Recognition of a FlgN family protein by a helical minibinder

The target was a FlgN family protein from Caldalkalibacillus, one of a group known as export chaperones in flagellar assembly.

Target sequence: METHRELLQRLYAETCRIREQLARVHEDMNRNDPAVVEQLQAAVEARGHTIAKLQNLQQEGSLAWTGEEKELLARLREWEPELNERLRSLYTAFARQLQKLNQGKQAAHKYQQPYAAIYTDGTYIDKRK

Starting binder, 63 residues: MKETPEERFRRQFIILFFAIVYSEYDLALLKALEDDDDDDDDEIEELRARYERVKRAFKEQLS

In silico complex, binder last:
């Protein structure tokens, strides 16, 4: 049975890996090798399993953080918004490219948040480059 | 046999959406691990439901 300290150390390593893999994803979808994006998915999923194990320990009431472990958690919490910001930037860029490919706001609406309304017409500005 | 450009782009977009859903859920869990504040439970449960729905969709591809 893994200790919470071992799980936290793995979580830290997995977060670093996600940061590395995310840096390899290009905003231009034509430039992304399928393996690059699939590696990102695998890294995110692996970390999710580690977090779920920590949550289970917390729910069982067996989890007590040391000061050092709290500092590590704080670093992870600081990094997550940076990861999320990059993911959302890529999401916006990918959504624009899909919208142009499908030539319609309906296709983009399937995959996008309400921000699609800002870009729905993709009008003369996109054609001017 | 070969993926069309649309299929390749759609796959990348779906994977990225999955990563965002994971990231939002993971952040909420990271905060809960240290804070133990019950007021966040409804938000965490909503995010968990979204996460489980996405996770199931991808697991069906593996099965």
């Amino acid at each position: 049975m893994e200790t919470h300290r071992e799980l936290l150390q793995r979580l830290y390593a997995e977060t670093c890996r996600i940061r590395e893999q995310l840096a390899r994803v290009h905003e231009d979808m034509n430039r992304n090798d399928p393996a690059v994006v699939e590696q990102l998915q695998a890294a995110v999923e692996a970390r999710g399993h580690t977090i779920a194990k920590l949550q289970n320990l917390q729910q069982e009431g067996s989890l007590a953080w040391t000061g050092e472990e709290k500092e590590l958690l704080a670093r992870l919490r600081e990094w997550e918004p940076e990861l999320n910001e990059r993911l959302r930037s890529l999401y916006t860029a990918f959504a624009r490219q899909l919208q142009k490919l499908n030539q319609g706001k309906q296709a983009a609406h399937k995959y996008q948040q309400p921000y699609a309304a800002i870009y729905t017409d993709g009008t003369y500005i996109d054609k001017r480059k | 046999m070969k993926e069309t450009p649309e299929e390749r782009f759609r796959r990348q977009f779906i994977i990225l959406f999955f990563a965002i859903v994971y990231s939002e859920y993971d952040l909420a869990l990271l905060k809960a691990l240290e804070d133990d504040d019950d007021d966040d439970d409804d938000e965490i449960e909503e995010l968990r439901a979204r996460y489980e729905r996405v996770k199931r969709a991808f697991k069906e591809q593996l099965s």

The site lay mainly on the target's helices. It ran from a hydrophobic patch around L87, Y91, F94 and L98, past V44 and the charged R47 and E80, to I51, R77 and the loop residue W65. The binder laid its first helix along this surface.

All structures and binding outcomes described here were predicted by computer, and none was measured. Each mutant was made from, and compared with, the current lead, meaning the best design up to that point.

1. When F9W was modeled in the starting binder, the stability of the complex was essentially unaffected. Binder F9 had rested against target M29, N30 and L98. The larger indole kept these partners, reached target Q97 and L101, and formed a hydrogen bond with N30. The wider contact brought no evident advantage, and F9 was retained.

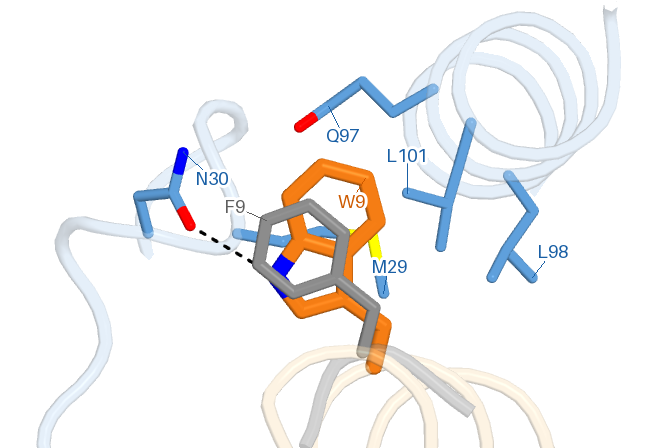
F9W, with the old side chain in gray, the new one in orange, and target M29, N30, Q97, L98 and L101 in blue. Each close-up shows one of several predicted models, with close polar atoms joined by dashes; the text counts only contacts that most of the models share.

2. Introduced into this binder, L29M was a neutral change for predicted binding. Leucine and methionine both lay against target I51 and Q55, so a flexible chain of similar size apparently served as well as a branched one. The mutation was not kept.

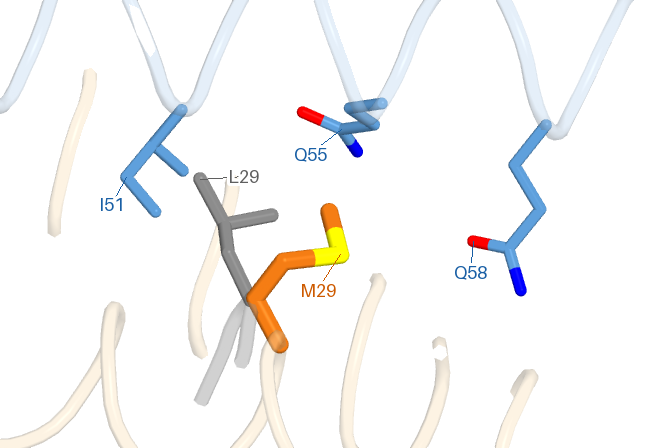
L29M beside target I51, Q55 and Q58.

3. The model indicated that L33A weakened the interface. Binder L33 had packed against target Q58 and W65. Alanine preserved contact with W65, including a backbone hydrogen bond, but no longer reached Q58. The missing nonpolar bulk probably mattered more than contacts gained elsewhere, such as that of binder F18 with target E45. Leucine stayed.

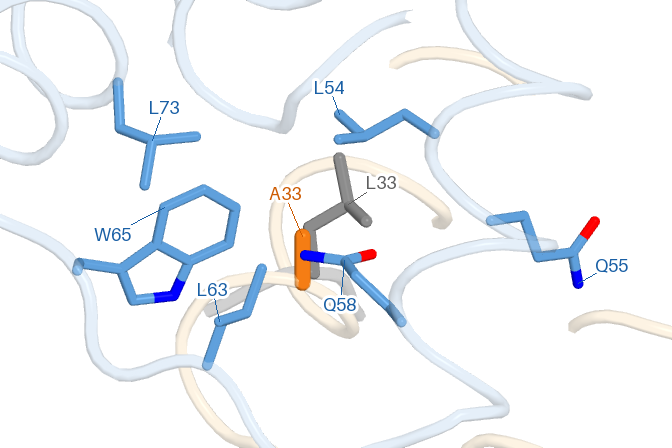
L33A among target L54, Q58, L63, W65 and L73.

4. In mutant E6Q, predicted binding to the target was preserved. Binder E6 had leaned on target L101, whereas glutamine found no lasting partner. Neither that contact nor the negative charge seemed to contribute much, and the current lead was unchanged.

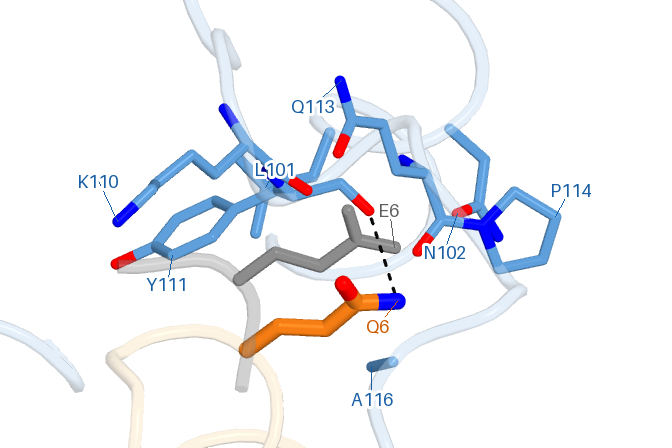
E6Q with target residues including L101, N102 and Y111.

5. Modeling suggested that, upon L30A, the binder lost much of its affinity for the target. Binder L30 had sat against target L76 and R77, but the alanine mutant could not be placed reliably, leaving its contacts unknown. The leucine plausibly anchored this end of the helix with a surface that a methyl group could not supply. The mutation was discarded.

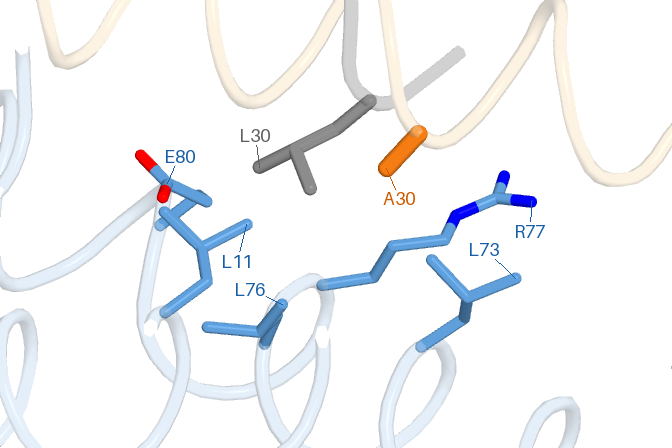
L30A with target L11, L73, L76, R77 and E80.

6. When S23E was modeled, the complex was about as stable as before. Binder S23 had made hydrogen bonds to target E80 and N84. Glutamate exchanged them for a salt bridge to target R47 and contact with L87, while approaching the like charge of E80. Nearby packing also shifted, including a loss between binder D26 and target R47. Gains and costs appeared to cancel, and serine remained.

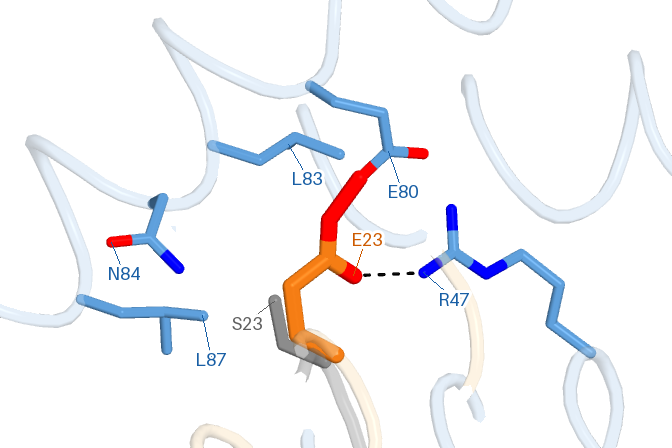
S23E near target R47, E80, N84 and L87.

7. Introduced into this binder, A19R was a severe setback for predicted binding. The methyl group of binder A19 had fitted against target L87, and with arginine no dependable bound arrangement emerged. A long, charged side chain probably could not be accommodated where the helix ran so close to a nonpolar surface. Alanine was kept.

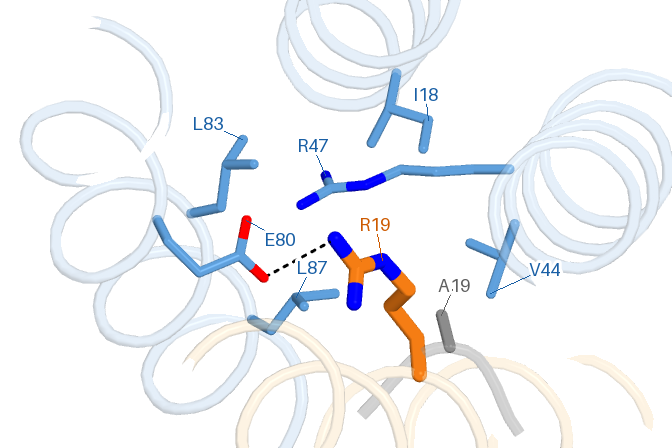
A19R among target V44, R47, E80, L83 and L87.

8. According to the model, L16I strengthened the interface. Isoleucine touched the same target residues as leucine had, namely L87, L90, Y91 and F94, so the contacts alone did not explain the gain. Moving the branch closer to the backbone may have given a better fit to this hydrophobic patch. The L16I mutant became the current lead.

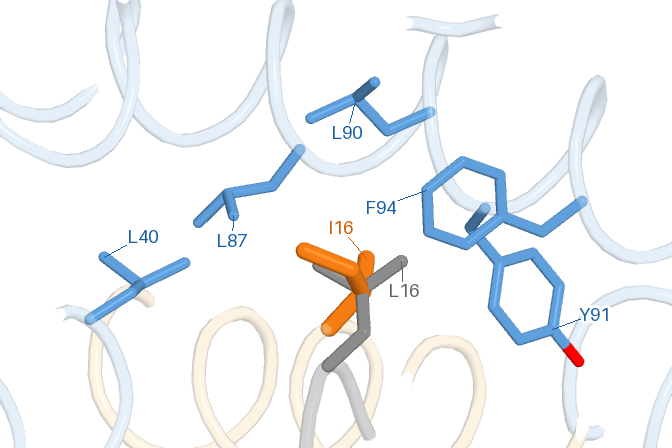
L16I with target L40, L87, L90, Y91 and F94.

9. In mutant A19S, computed binding was preserved at the level of the L16I lead. Serine lay against target L87 just as alanine had, and a backbone hydrogen bond appeared between binder L33 and target Q58. Set beside the arginine result, this suggested that position 19 tolerated some polarity in a small side chain. The mutation was not adopted.

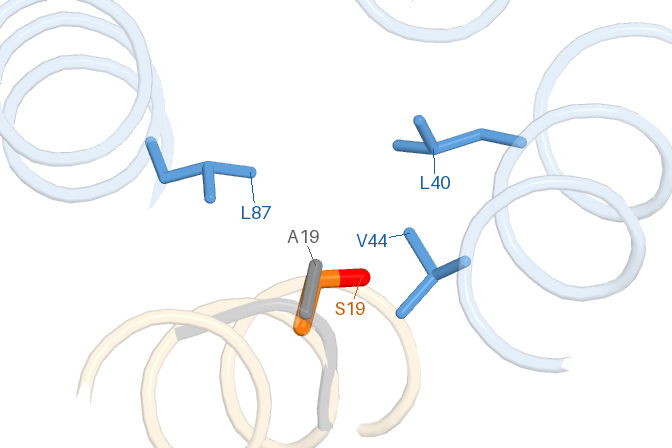
A19S beside target L40, V44 and L87.

10. Modeling suggested that, upon F9W, now combined with L16I, the binder retained its affinity. Tryptophan again kept the phenylalanine's contacts with target M29, N30 and L98, adding Q97 and a hydrogen bond to N30. The smaller ring seemed sufficient in both backgrounds and was left in place.

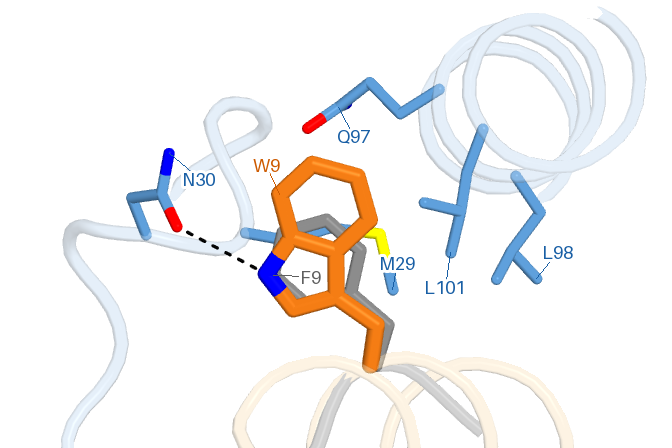
F9W with target M29, N30, Q97, L98 and L101.

11. When E34A was modeled, the complex was largely unaffected. Binder E34 had packed against target R77 and formed a salt bridge with it, while alanine only grazed target L73 and R77. Ion pairs at the rim of an interface compete with water and often yield little, which may have been the case here. The current lead stood.

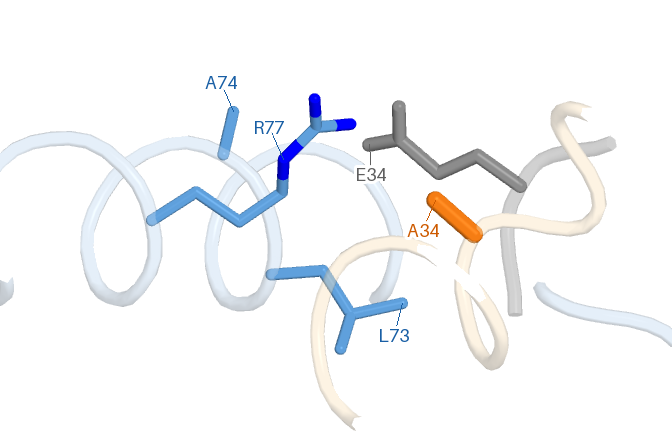
E34A near target L73, A74 and R77.

12. Introduced into the current lead, L33E was a setback for predicted binding. Like leucine, glutamate contacted target Q58 and W65 and was hydrogen-bonded to W65. It also reached target L73, but the backbone hydrogen bond between binder A32 and target Q58 disappeared. Together with L33A, this implied a need for both bulk and nonpolar character, and leucine was retained.

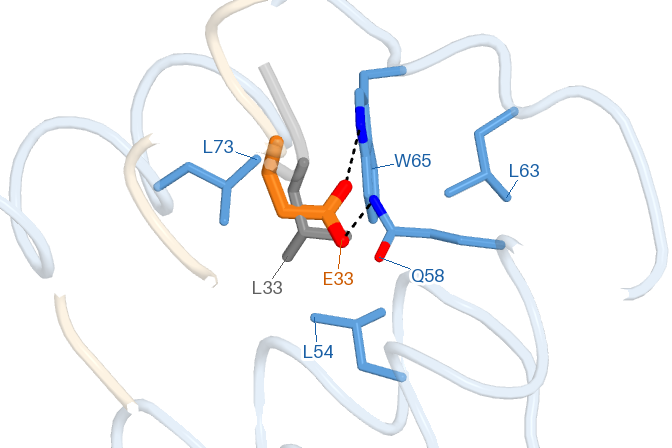
L33E among target L54, Q58, L63, W65 and L73.

13. The model indicated that E6H left the strength of the interface intact. Histidine maintained the glutamate's contact with target L101 and added a hydrogen bond to target N102. As with glutamine, the identity of this residue near the start of the helix appeared to matter little. The mutation was set aside.

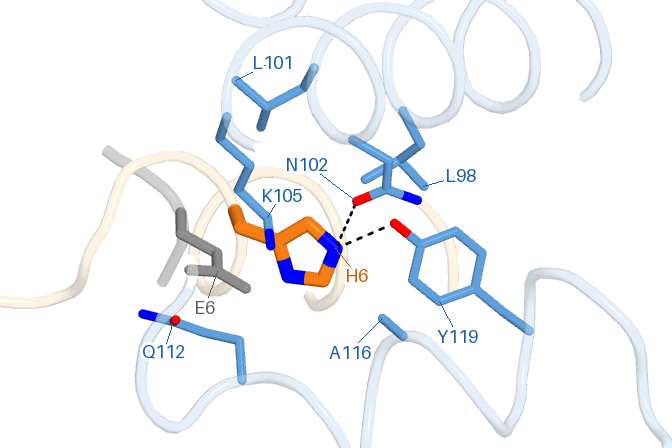
E6H with target residues including L98, L101, N102 and K105.

14. In mutant L27A, predicted binding was preserved. Alanine still touched target E80, as leucine had, and binder L30 now contacted E80 too. Unlike L30, this leucine appeared dispensable, perhaps because its charged partner offered little hydrophobic surface. With no improvement, the current lead kept L27.

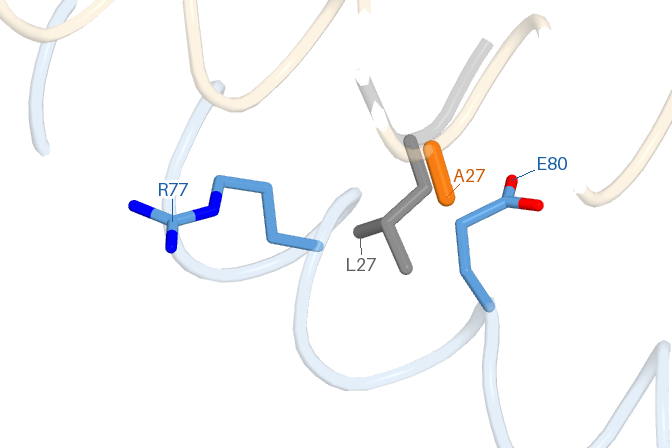
L27A beside target R77 and E80.

15. Modeling suggested that the binder retained its affinity upon L29E. Glutamate took over the leucine's contacts with target I51 and Q55 and added a hydrogen bond to Q55. Its methylene groups presumably provided the packing while the charge stayed within reach of water. The mutation was not carried forward.

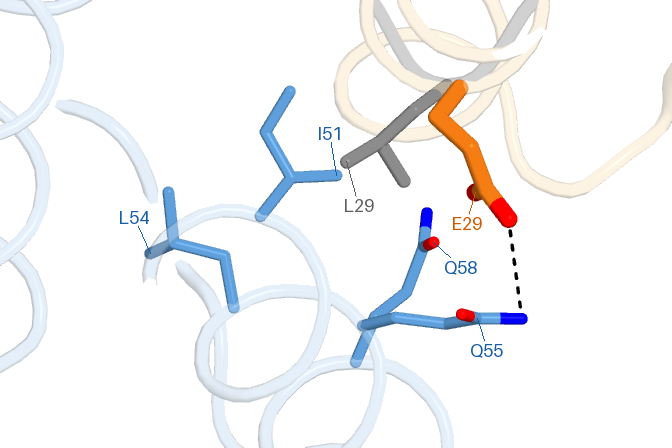
L29E with target I51, L54, Q55 and Q58.

16. When L29W was modeled, the stability of the complex hardly changed. Tryptophan extended beyond target I51 and Q55 to L11 and L54, and hydrogen-bonded to Q58. Neighboring contacts rearranged: binder Y25 gained packing with target Q55, for example, while binder A32 and L33 each gave up an interaction with target Q58. Position 29 thus seemed permissive of quite different side chains, and leucine remained.

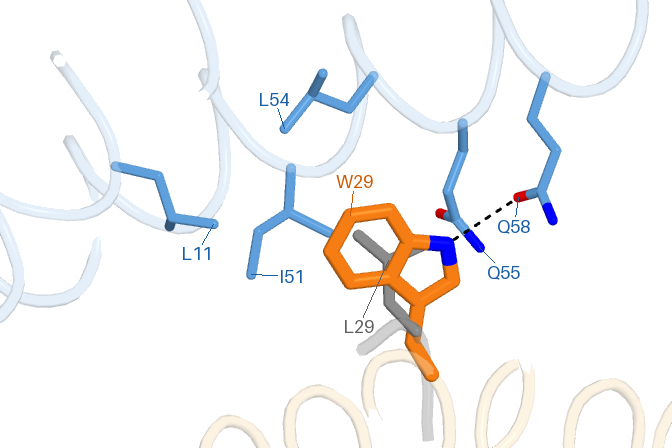
L29W among target L11, I51, L54, Q55 and Q58.

17. Introduced into the current lead, E24P was a major setback for predicted binding. Binder E24 had only brushed target N84, and proline made no persistent contact, so direct interactions hardly accounted for the loss. Proline lacks the amide hydrogen needed within a helix and probably distorted it, consistent with the lost packing between binder D26 and target R47. The mutant was dropped.

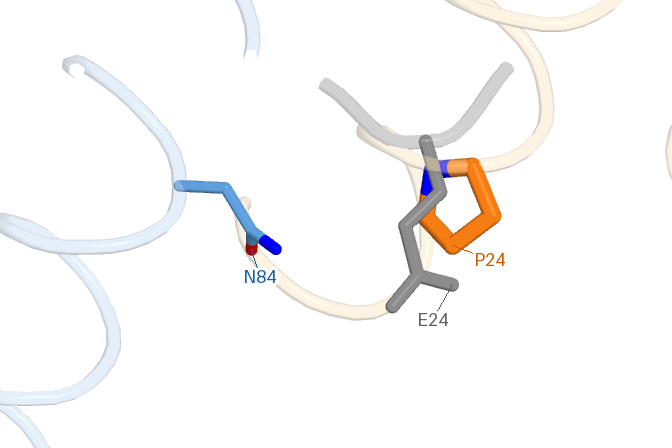
E24P beside target N84.

18. According to the model, D26Q strengthened the interface. Binder D26 had packed against target R47 and I51 and formed a salt bridge with R47, but lay close to the negative charge of target E80. Glutamine hydrogen-bonded to target R47 and the backbone of V44, and packed against R47, G48 and I51. Relief of repulsion and a longer reach probably outweighed the loss of the salt bridge and of the hydrogen bond from binder S23 to target E80. D26Q joined L16I in the current lead.

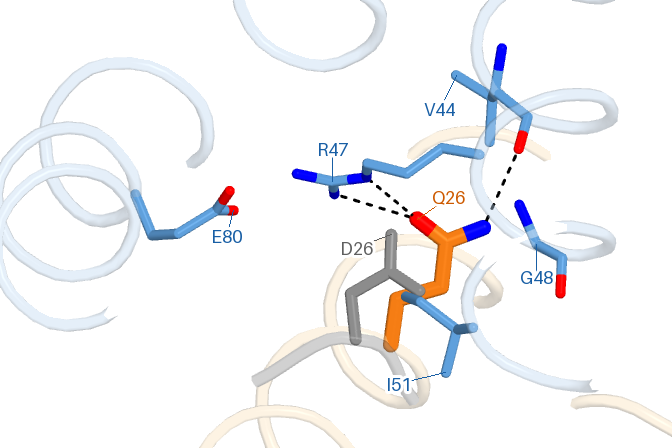
D26Q with target V44, R47, G48, I51 and E80.

19. In mutant I15K, predicted binding to the target was enhanced. Binder I15 had lain against target V37, E38 and Q41. Lysine kept the V37 contact and formed a hydrogen bond to Q41, its hydrocarbon stem and charged tip apparently suiting this partly polar surface. Binder Y22 also gained contact with target E45, and binder L62, in the second helix, engaged target Q41 through packing and a backbone hydrogen bond. The mutation was kept.

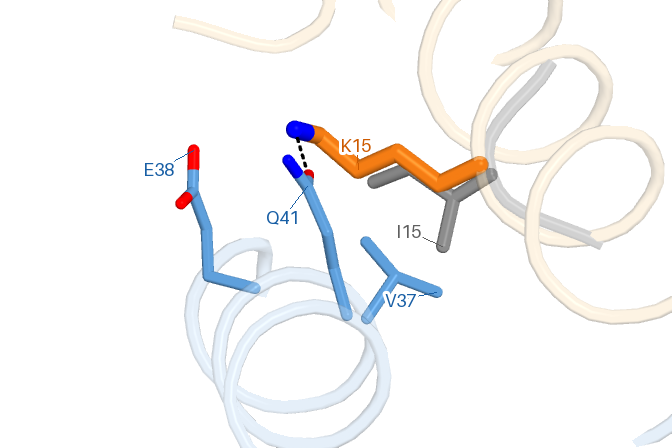
I15K beside target V37, E38 and Q41.

The best design carried I15K, L16I and D26Q. It was predicted to bind far better than the starting binder, and its interface was modeled with confidence.

Final sequence: MKETPEERFRRQFIKIFFAIVYSEYQLALLKALEDDDDDDDDEIEELRARYERVKRAFKEQLS

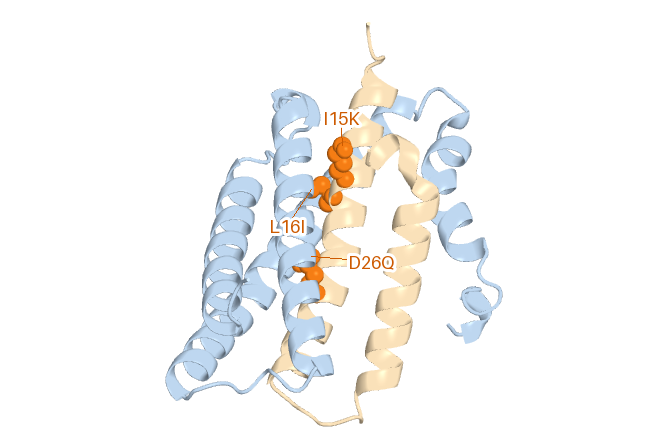
The final complex, with the target in pale blue, the binder in pale orange and the side chains introduced by I15K, L16I and D26Q as orange spheres.

Taken together, the predictions favored an unbroken helix with nonpolar side chains toward both ends of the site. At one end, binder F9, F13, I16 and I20 covered the target's hydrophobic patch from L87 to L98. Isoleucine was preferred to leucine at position 16, and either aromatic residue tried served at 9. The roles of binder F13 and I20, like that of Q12 with its hydrogen bonds to target M29 and N32, were inferred from contacts alone. At the other end, the models favored leucine at binder positions 30 and 33, which finally lay near target I51 and W65, respectively.

Between these anchors, the predictions favored a small residue at binder position 19 and long hydrogen-bonding side chains where the target surface was mixed: lysine at 15, facing target V37 and Q41, and neutral glutamine at 26, near the opposite charges of target R47 and E80. Binder positions 6, 23, 27, 29 and 34 accepted the substitutions tried without benefit, even when contacts were added. The changes to avoid, by these predictions, were trimming L30 or L33 to alanine, placing a negative charge at 33, crowding position 19 with arginine, and interrupting the binding helix with proline.